# Reshaping a nanobody against acetolactate synthase

Acetolactate synthase catalyzes the first shared step in making branched-chain amino acids. The target here, which may be a single domain of it, was paired with a 122-residue nanobody.

Target sequence: MKLAAALVLAATPALAIDVPSGQPVDLQEVLVDEIGAETWLRFRFTAPQIARDGGHIGHAQAGPDMAFLCDTLVIPYMAQYALAGDMIVISLADRVTEFGAVDPDATQFFEAFRVNGDTCIWEAL

Starting nanobody: QVQLVESGGGLVQAGGSLRLSCAASGRISGVKVMGWFRQAPGKERDIVAAIVVSSGRAYYADSVKGRFTISRDNAKNTVYLQMNSLKPEDTAVYYCNAVKLNFRYFSKDESWGQGTQVTVSS

In silico complex, binder last:
Amino acid sequence: MKLAAALVLAATPALAIDVPSGQPVDLQEVLVDEIGAETWLRFRFTAPQIARDGGHIGHAQAGPDMAFLCDTLVIPYMAQYALAGDMIVISLADRVTEFGAVDPDATQFFEAFRVNGDTCIWEAL
Amino acid sequence: QVQLVESGGGLVQAGGSLRLSCAASGRISGVKVMGWFRQAPGKERDIVAAIVVSSGRAYYADSVKGRFTISRDNAKNTVYLQMNSLKPEDTAVYYCNAVKLNFRYFSKDESWGQGTQVTVSS
């Protein structure tokens, strides 16, 4: 159900998590995406420092940040809102973007995970 | 309502080691992350390391990776920072941090210790 995710993100500039790279990261929205028989939960964040112009955080530094967000934010978020998913997708974008829209100026990084207990396990897509 | 008490700081020569401790007490239920930050004179407070309470998975800033190790003793509610191969650049006040998340308001509730000085002489 996508309504709860959209509503939550409209209210959320205060949830800044201190990630290992030290970059600022804010949750933009959470989407429930049905792909075939699977439910994918998409946690979309903004992270201005990954920008190609003026940013300095590349995918190598951002990867551990996304894994950290999965362990520290996504798992507790799923527990509090009774969300379940077969796959967790975490994305960082250097600006607010619309899901599914093409923005050639935006930089985005993605990682996928499956949950095993209280830990996110990285999955190659 | 989480109290954090750091210990283990001091003066050490470059190349040396120190082990910091952070004992947590009070209403520790709901703490999701504990970590270490440091602040050198005239600089911003920066993350050093974090540990996920439930899994024990550790994360590090690039500047300390390979030299520092964060760990946790569940029985004592104590987090440690083993600091090896210390450099003068590691000189700072080190702060322990504990984080609870509140998703109703999408905020974090942080508790901080008073800090412990680490001074690395050349």

The site combined a helical surface from the target's Ala67 to Tyr81, a loop around its Asp18, and a short stretch near its Cys120. Numbering runs sequentially along each chain, without an antibody scheme.

All the structures and outcomes here were computed, and none was measured in the lab. Each mutant was built on, and compared with, the best design so far, called the baseline. Mutations always refer to the nanobody.

## CDR3 along the helix and loop

With Ser54→Thr + Phe103→Val + Phe106→Trp, computed binding went down. In the baseline, the nanobody's Phe103 lay against the target's Leu15, Leu73, Pro76, Tyr77, Gln80 and Tyr81, while Phe106 met the target's Thr12, Leu15 and Tyr81, and Ser54 its Asp118. Valine would cover less of that largely hydrophobic surface than phenylalanine, but the mutant had no reliable pose, and the mutations could not be judged separately.

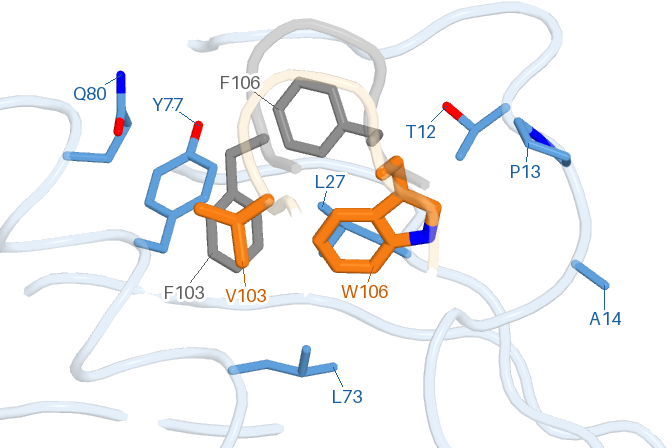
Phe106→Trp and Phe103→Val near the target's Pro13, Leu27, Leu73 and Tyr77, with old side chains in gray, new ones in orange and target residues in blue. Only one of the repeated predictions is pictured each time, with dashes for its possible hydrogen bonds; some don't hold up in repeat predictions, and the text doesn't count them.

Phe103→Gly + Lys108→Arg was predicted to be deleterious, and its placement was also uncertain. Glycine removed the ring at 103 altogether. Arginine kept the charge but changed the shape of Lys108, which had formed a salt bridge with the target's Asp18 and a hydrogen bond to its Ala16 backbone. Either could have been costly.

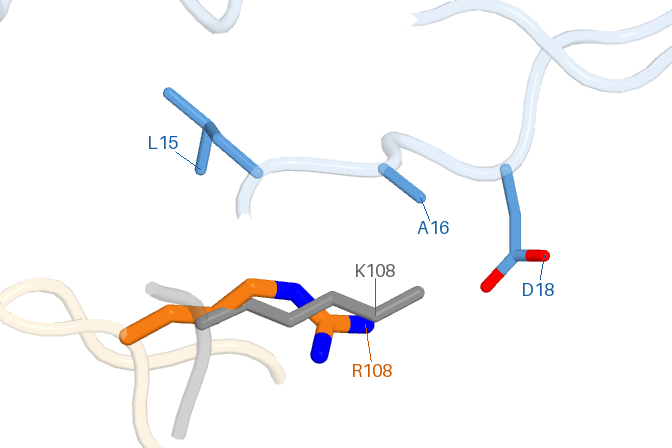
Lys108→Arg, laid onto the baseline pose, beside the target's Leu15, Ala16 and Asp18.

## CDR2 and CDR1 at the helical surface

On its own, Ser54→Thr was predicted to be neutral. Both small hydroxyl side chains rested on the target's Asp118, and the extra methyl group found no new partner. The baseline stayed as it was.

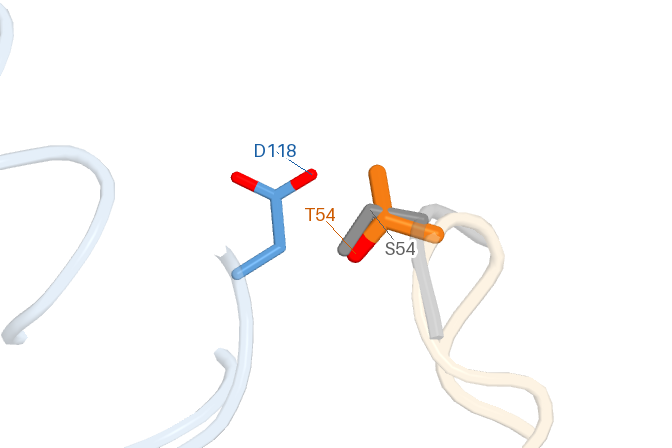
Ser54→Thr next to the target's Asp118.

Predicted affinity decreased sharply with Arg57→Tyr. The arginine had made a salt bridge with the target's Asp71 and a hydrogen bond to its Cys120 backbone. No dependable pose emerged, but an uncharged, rigid tyrosine probably could not replace a long cation that reached both.

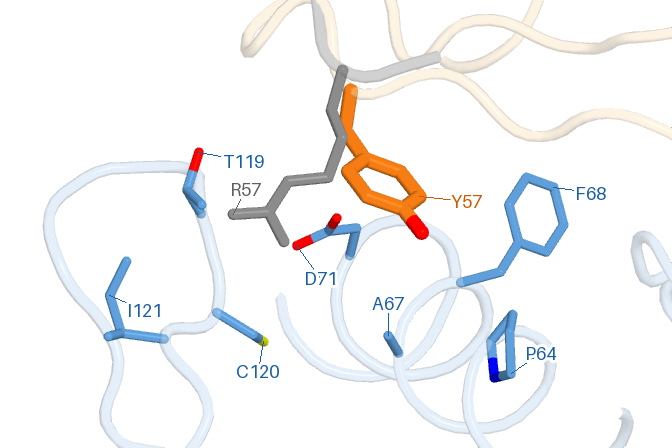
Arg57→Tyr, laid onto the baseline pose, near the target's Asp71 and Cys120.

For Lys32→Thr, in CDR1, computed binding went up, and this mutant became the baseline. The lysine had no consistent partner, whereas threonine just grazed the target's Thr72 and Pro76. A compact, uncharged residue may sit more comfortably beside the helix, though such light contact explains little.

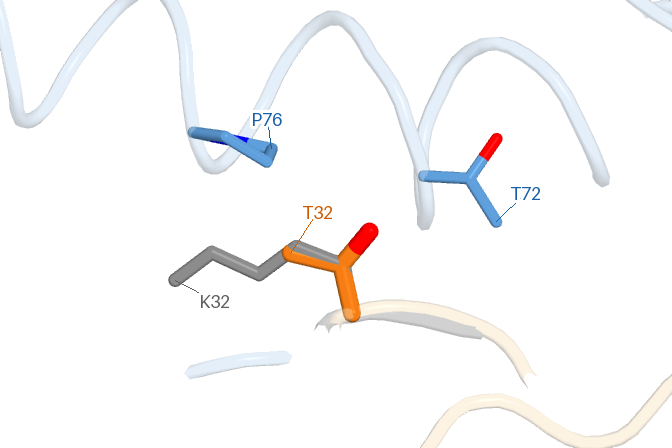
Lys32→Thr beside the target's Thr72 and Pro76.

## The hydrophobic patch and the interface edges

Phe106→Trp was predicted to be beneficial and was carried forward. In this baseline, the phenylalanine touched the target's Leu15 and Leu27. Tryptophan kept those, reached the target's Tyr77 and hydrogen-bonded to its Pro13 backbone, although the nanobody's Arg57 lost its packing against the target's Asp71. The larger ring, with its NH donor, apparently suited this patch better. In hindsight, Val103 became the likeliest cause of the first mutant's decline.

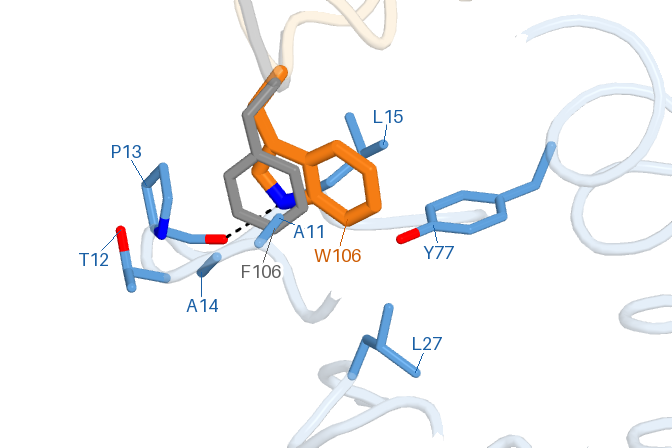
Phe106→Trp among the target's Pro13, Leu15, Leu27 and Tyr77.

With Ser54→Thr + Asp109→Glu, predicted affinity was higher, and both mutations joined the baseline. Position 54 still leaned on the target's Asp118, and neither acid at 109 had a lasting contact. The nanobody's Arg57 regained its packing on the target's Asp71. Thr54 alone had been neutral earlier, which hints at Glu109 or the combination, but the mutated residues' contacts did not explain the gain.

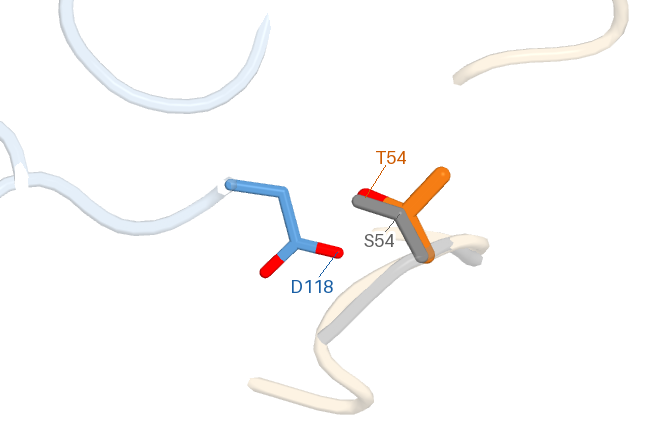
Ser54→Thr against the target's Asp118.

## Around the target's Asp71 and Asp18

Arg57→Tyr + Arg104→Lys + Ser107→Phe was predicted to be very harmful, and the complex could not be modelled with confidence. The nanobody's Arg104 had only brushed the target's Gln80 and Tyr81, and Ser107 its Leu15. Losing the salt bridge from Arg57 to the target's Asp71 may have been enough, given the earlier result for Tyr57 alone, so little could be learned about the other mutations.

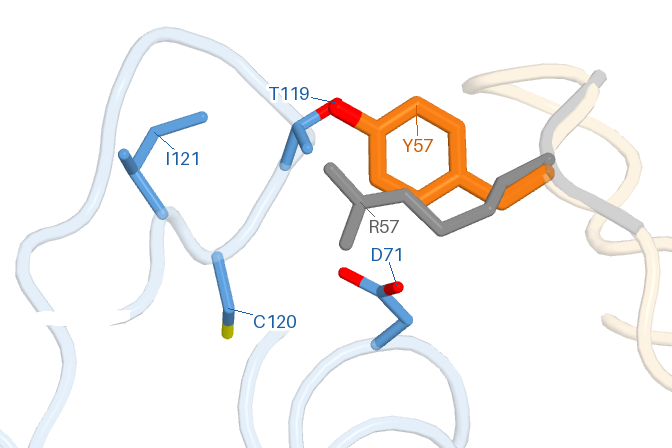
Arg57→Tyr near the target's Asp71, Thr119, Cys120 and Ile121.

Computed binding went down steeply for Tyr59→Trp. The tyrosine had packed against the target's Pro20, Ala67 and Phe68 while hydrogen-bonding to its Asp71 and its Ala67 backbone. Tryptophan is bulkier and lacks the hydroxyl, so it probably could not reproduce that arrangement, though its pose was too uncertain to tell.

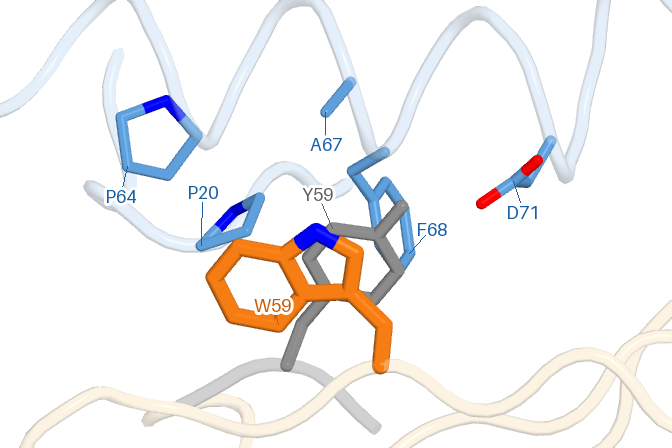
Tyr59→Trp among the target's Pro20, Ala67, Phe68 and Asp71.

Lys108→Trp left predicted affinity far lower, with no trustworthy pose. A flexible amine suits the target's Asp18 carboxylate and Ala16 backbone carbonyl. A large, neutral ring cannot form the salt bridge and may not have fitted against this loop.

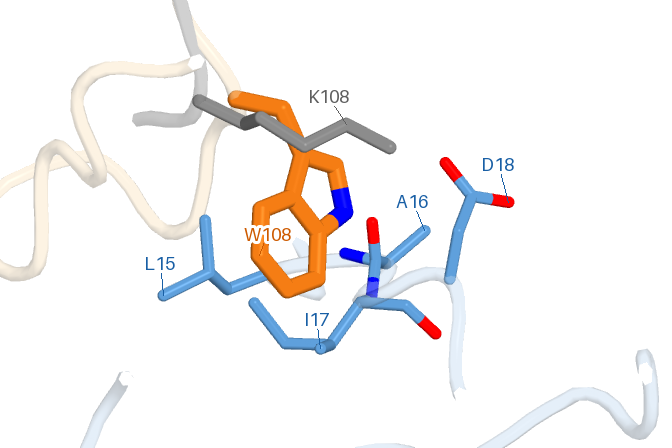
Lys108→Trp, laid onto the baseline pose, along the target's loop from Leu15 to Asp18.

## Side chains on both flanks of the site

For Thr54→Ser + Trp106→Leu, predicted affinity decreased. Tryptophan had spanned the target's Thr12, Leu15, Leu27 and Tyr77, but leucine reached only Leu15. Position 54 kept its contact with the target's Asp118, and that swap had been neutral in the other direction, so the smaller side chain at 106 was the likelier cause.

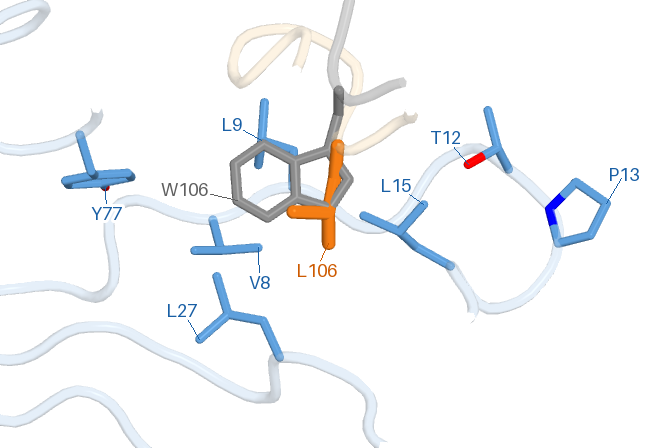
Trp106→Leu near the target's Thr12, Leu15, Leu27 and Tyr77.

Tyr59→Glu was predicted to be strongly deleterious. The model could not settle on a pose. Glutamate gave up the ring that lay on the target's Pro20 and Phe68, and it would presumably bring a negative charge close to the target's Asp71, where tyrosine had offered a hydrogen bond.

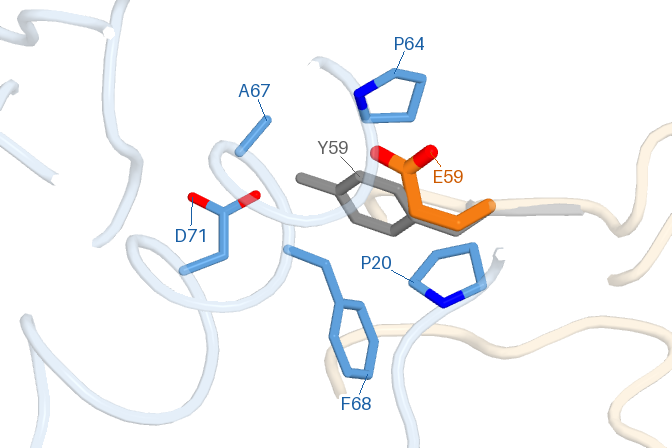
Tyr59→Glu, laid onto the baseline pose, near the target's Pro20, Phe68 and Asp71.

With Ala50→Val + Trp106→Ser + Glu110→Arg, computed binding went down a long way, and no convincing complex formed. Valine added bulk where Ala50 already touched the target's Phe68, and serine removed the large ring from the hydrophobic patch. Arginine might have relieved the repulsion between Glu110 and the target's Asp18, but its own effect could not be separated out.

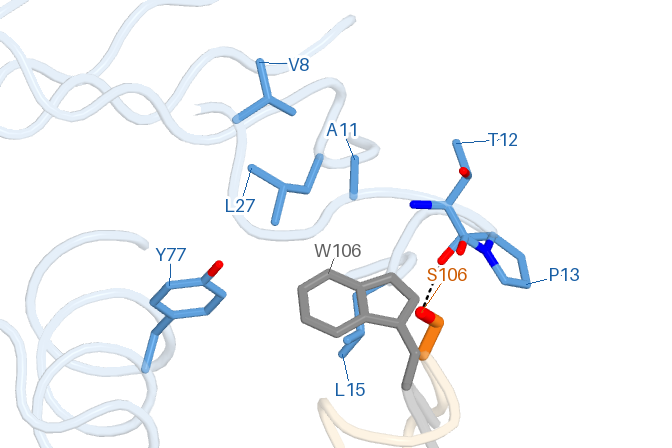
Trp106→Ser near the target's Thr12, Leu15, Leu27 and Tyr77.

Predicted affinity was much lower for Lys108→Arg alone. Yet arginine kept the salt bridge with the target's Asp18 and the hydrogen bond to its Ala16 backbone, so the contacts did not account for the drop. Taken with the tryptophan result, this suggests that lysine's slim shape mattered and that positive charge was not sufficient.

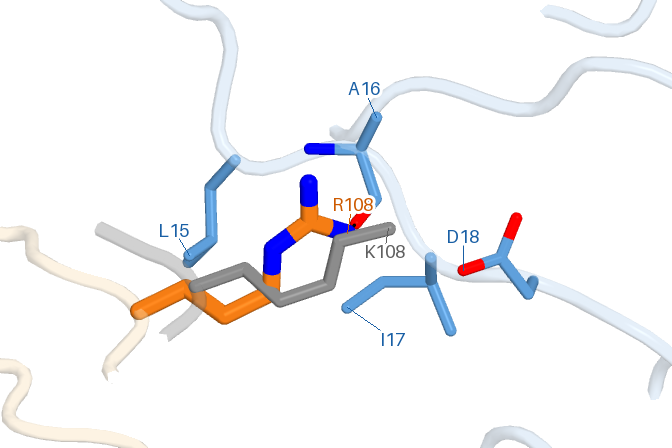
Lys108→Arg beside the target's Ala16, Ile17 and Asp18.

## Along the target's helix

Val52→Asp was predicted to be highly harmful. The valine had rested against the target's Asp71. Aspartate would put one carboxylate beside another, a plausible source of repulsion, though no reliable pose was available to confirm it.

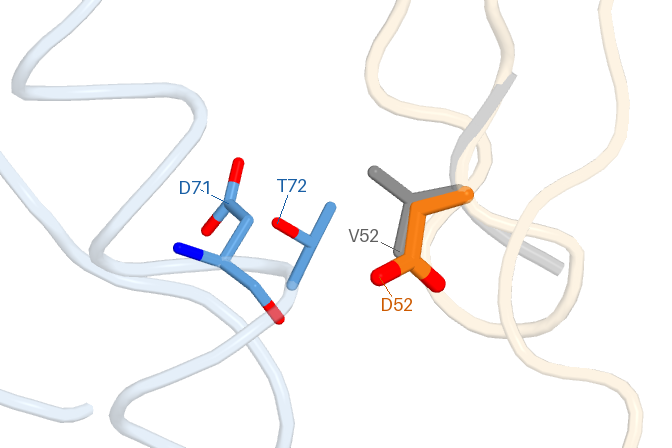
Val52→Asp, laid onto the baseline pose, beside the target's Asp71 and Thr72.

Predicted affinity increased with Leu101→Val + Arg104→Lys + Ser107→Thr, and all three entered the baseline. Val101 kept the target's Leu73 but let go of its Ile17. Lys104 skimmed the target's Tyr81 and no longer its Gln80, while Thr107, like serine, lightly touched its Leu15. Meanwhile, the nanobody's Trp106 gained contact with the target's Val30 and Phe43. These conservative changes may have let CDR3 seat that ring more deeply, but none could be credited individually.

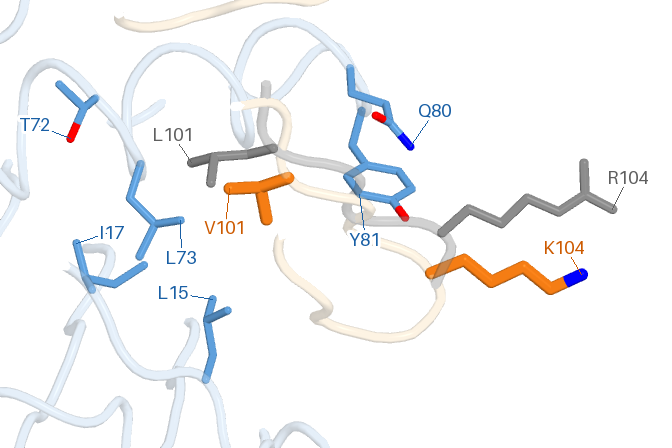
Leu101→Val and Arg104→Lys near the target's Ile17, Leu73, Gln80 and Tyr81.

Tyr59→Phe + Phe103→Tyr made computed binding go down sharply. Phe59 still packed on the target's Pro20, Ala67 and Phe68, but the hydrogen bonds to its Ala67 and Asp71 were gone. Tyr103 kept most of its helical contacts, losing the target's Gln80, and the nanobody's Trp106 picked up the target's Leu73. The missing hydroxyl at 59 would fit the results for tryptophan and glutamate there, although Tyr103 may have contributed.

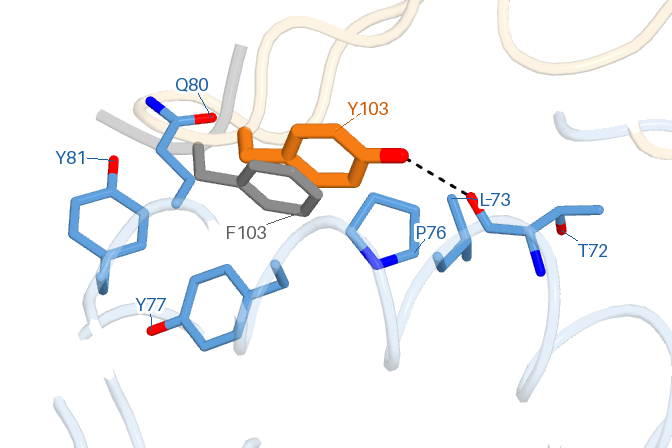
Phe103→Tyr against the target's Leu73, Pro76, Tyr77 and Tyr81.

For Val52→His, predicted affinity was far lower, and the binding geometry was unresolved. Valine had made only glancing contact with the target's Asp71 and Thr72 in this baseline. Since aspartate also fared badly, the position may need a compact, nonpolar residue, perhaps to support the neighboring CDR2 side chains.

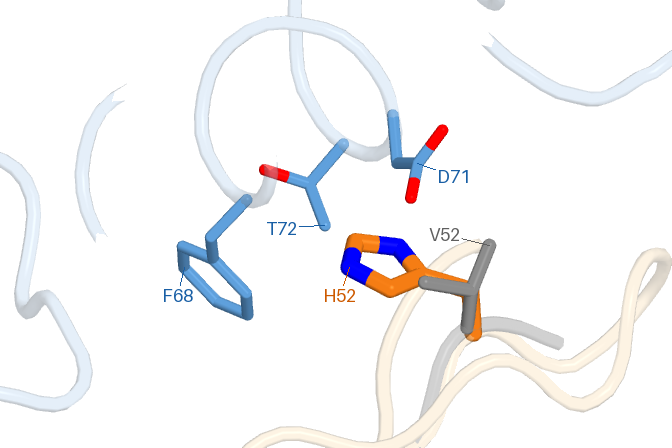
Val52→His, laid onto the baseline pose, near the target's Phe68, Asp71 and Thr72.

## The whole interface

The best design carried Lys32→Thr + Ser54→Thr + Leu101→Val + Arg104→Lys + Phe106→Trp + Ser107→Thr + Asp109→Glu. Its predicted affinity was far higher than that of the starting nanobody, and its interface was modelled with confidence.

Final nanobody: QVQLVESGGGLVQAGGSLRLSCAASGRISGVTVMGWFRQAPGKERDIVAAIVVTSGRAYYADSVKGRFTISRDNAKNTVYLQMNSLKPEDTAVYYCNAVKVNFKYWTKEESWGQGTQVTVSS

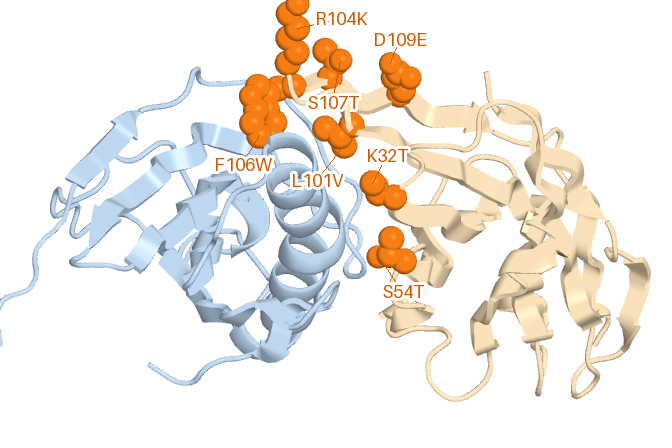
The final complex, with the target in pale blue, the nanobody in pale orange and the side chains that differ from the start as orange spheres.

The predictions favored a binder that pairs aromatic packing with precisely placed polar groups. Tryptophan at 106 ended up against the target's Pro13, Leu27, Val30, Phe43 and Tyr77. Its early hydrogen bond did not persist, so broad nonpolar coverage seemed the lasting asset. Phenylalanine at 103 covered the target's helix from Leu73 to Tyr81, and every mutant replacing it fared worse, though each had other changes too.

Around the target's Asp71, the predictions favored arginine at 57 for the salt bridge and tyrosine at 59 for its ring and hydroxyl. At the target's Asp18, they favored lysine at 108, even over arginine. Compact residues suited the margins: threonine at 32, valine at 52, and serine or threonine at 54. The nanobody's Glu110 remained near the like-charged Asp18 of the target, and whether changing it alone would help was never tested.

The changes to avoid, by these predictions, were smaller side chains at 103 or 106, acids near the target's Asp71, histidine at 52, and substitutions at 57, 59 or 108, including ones that looked conservative.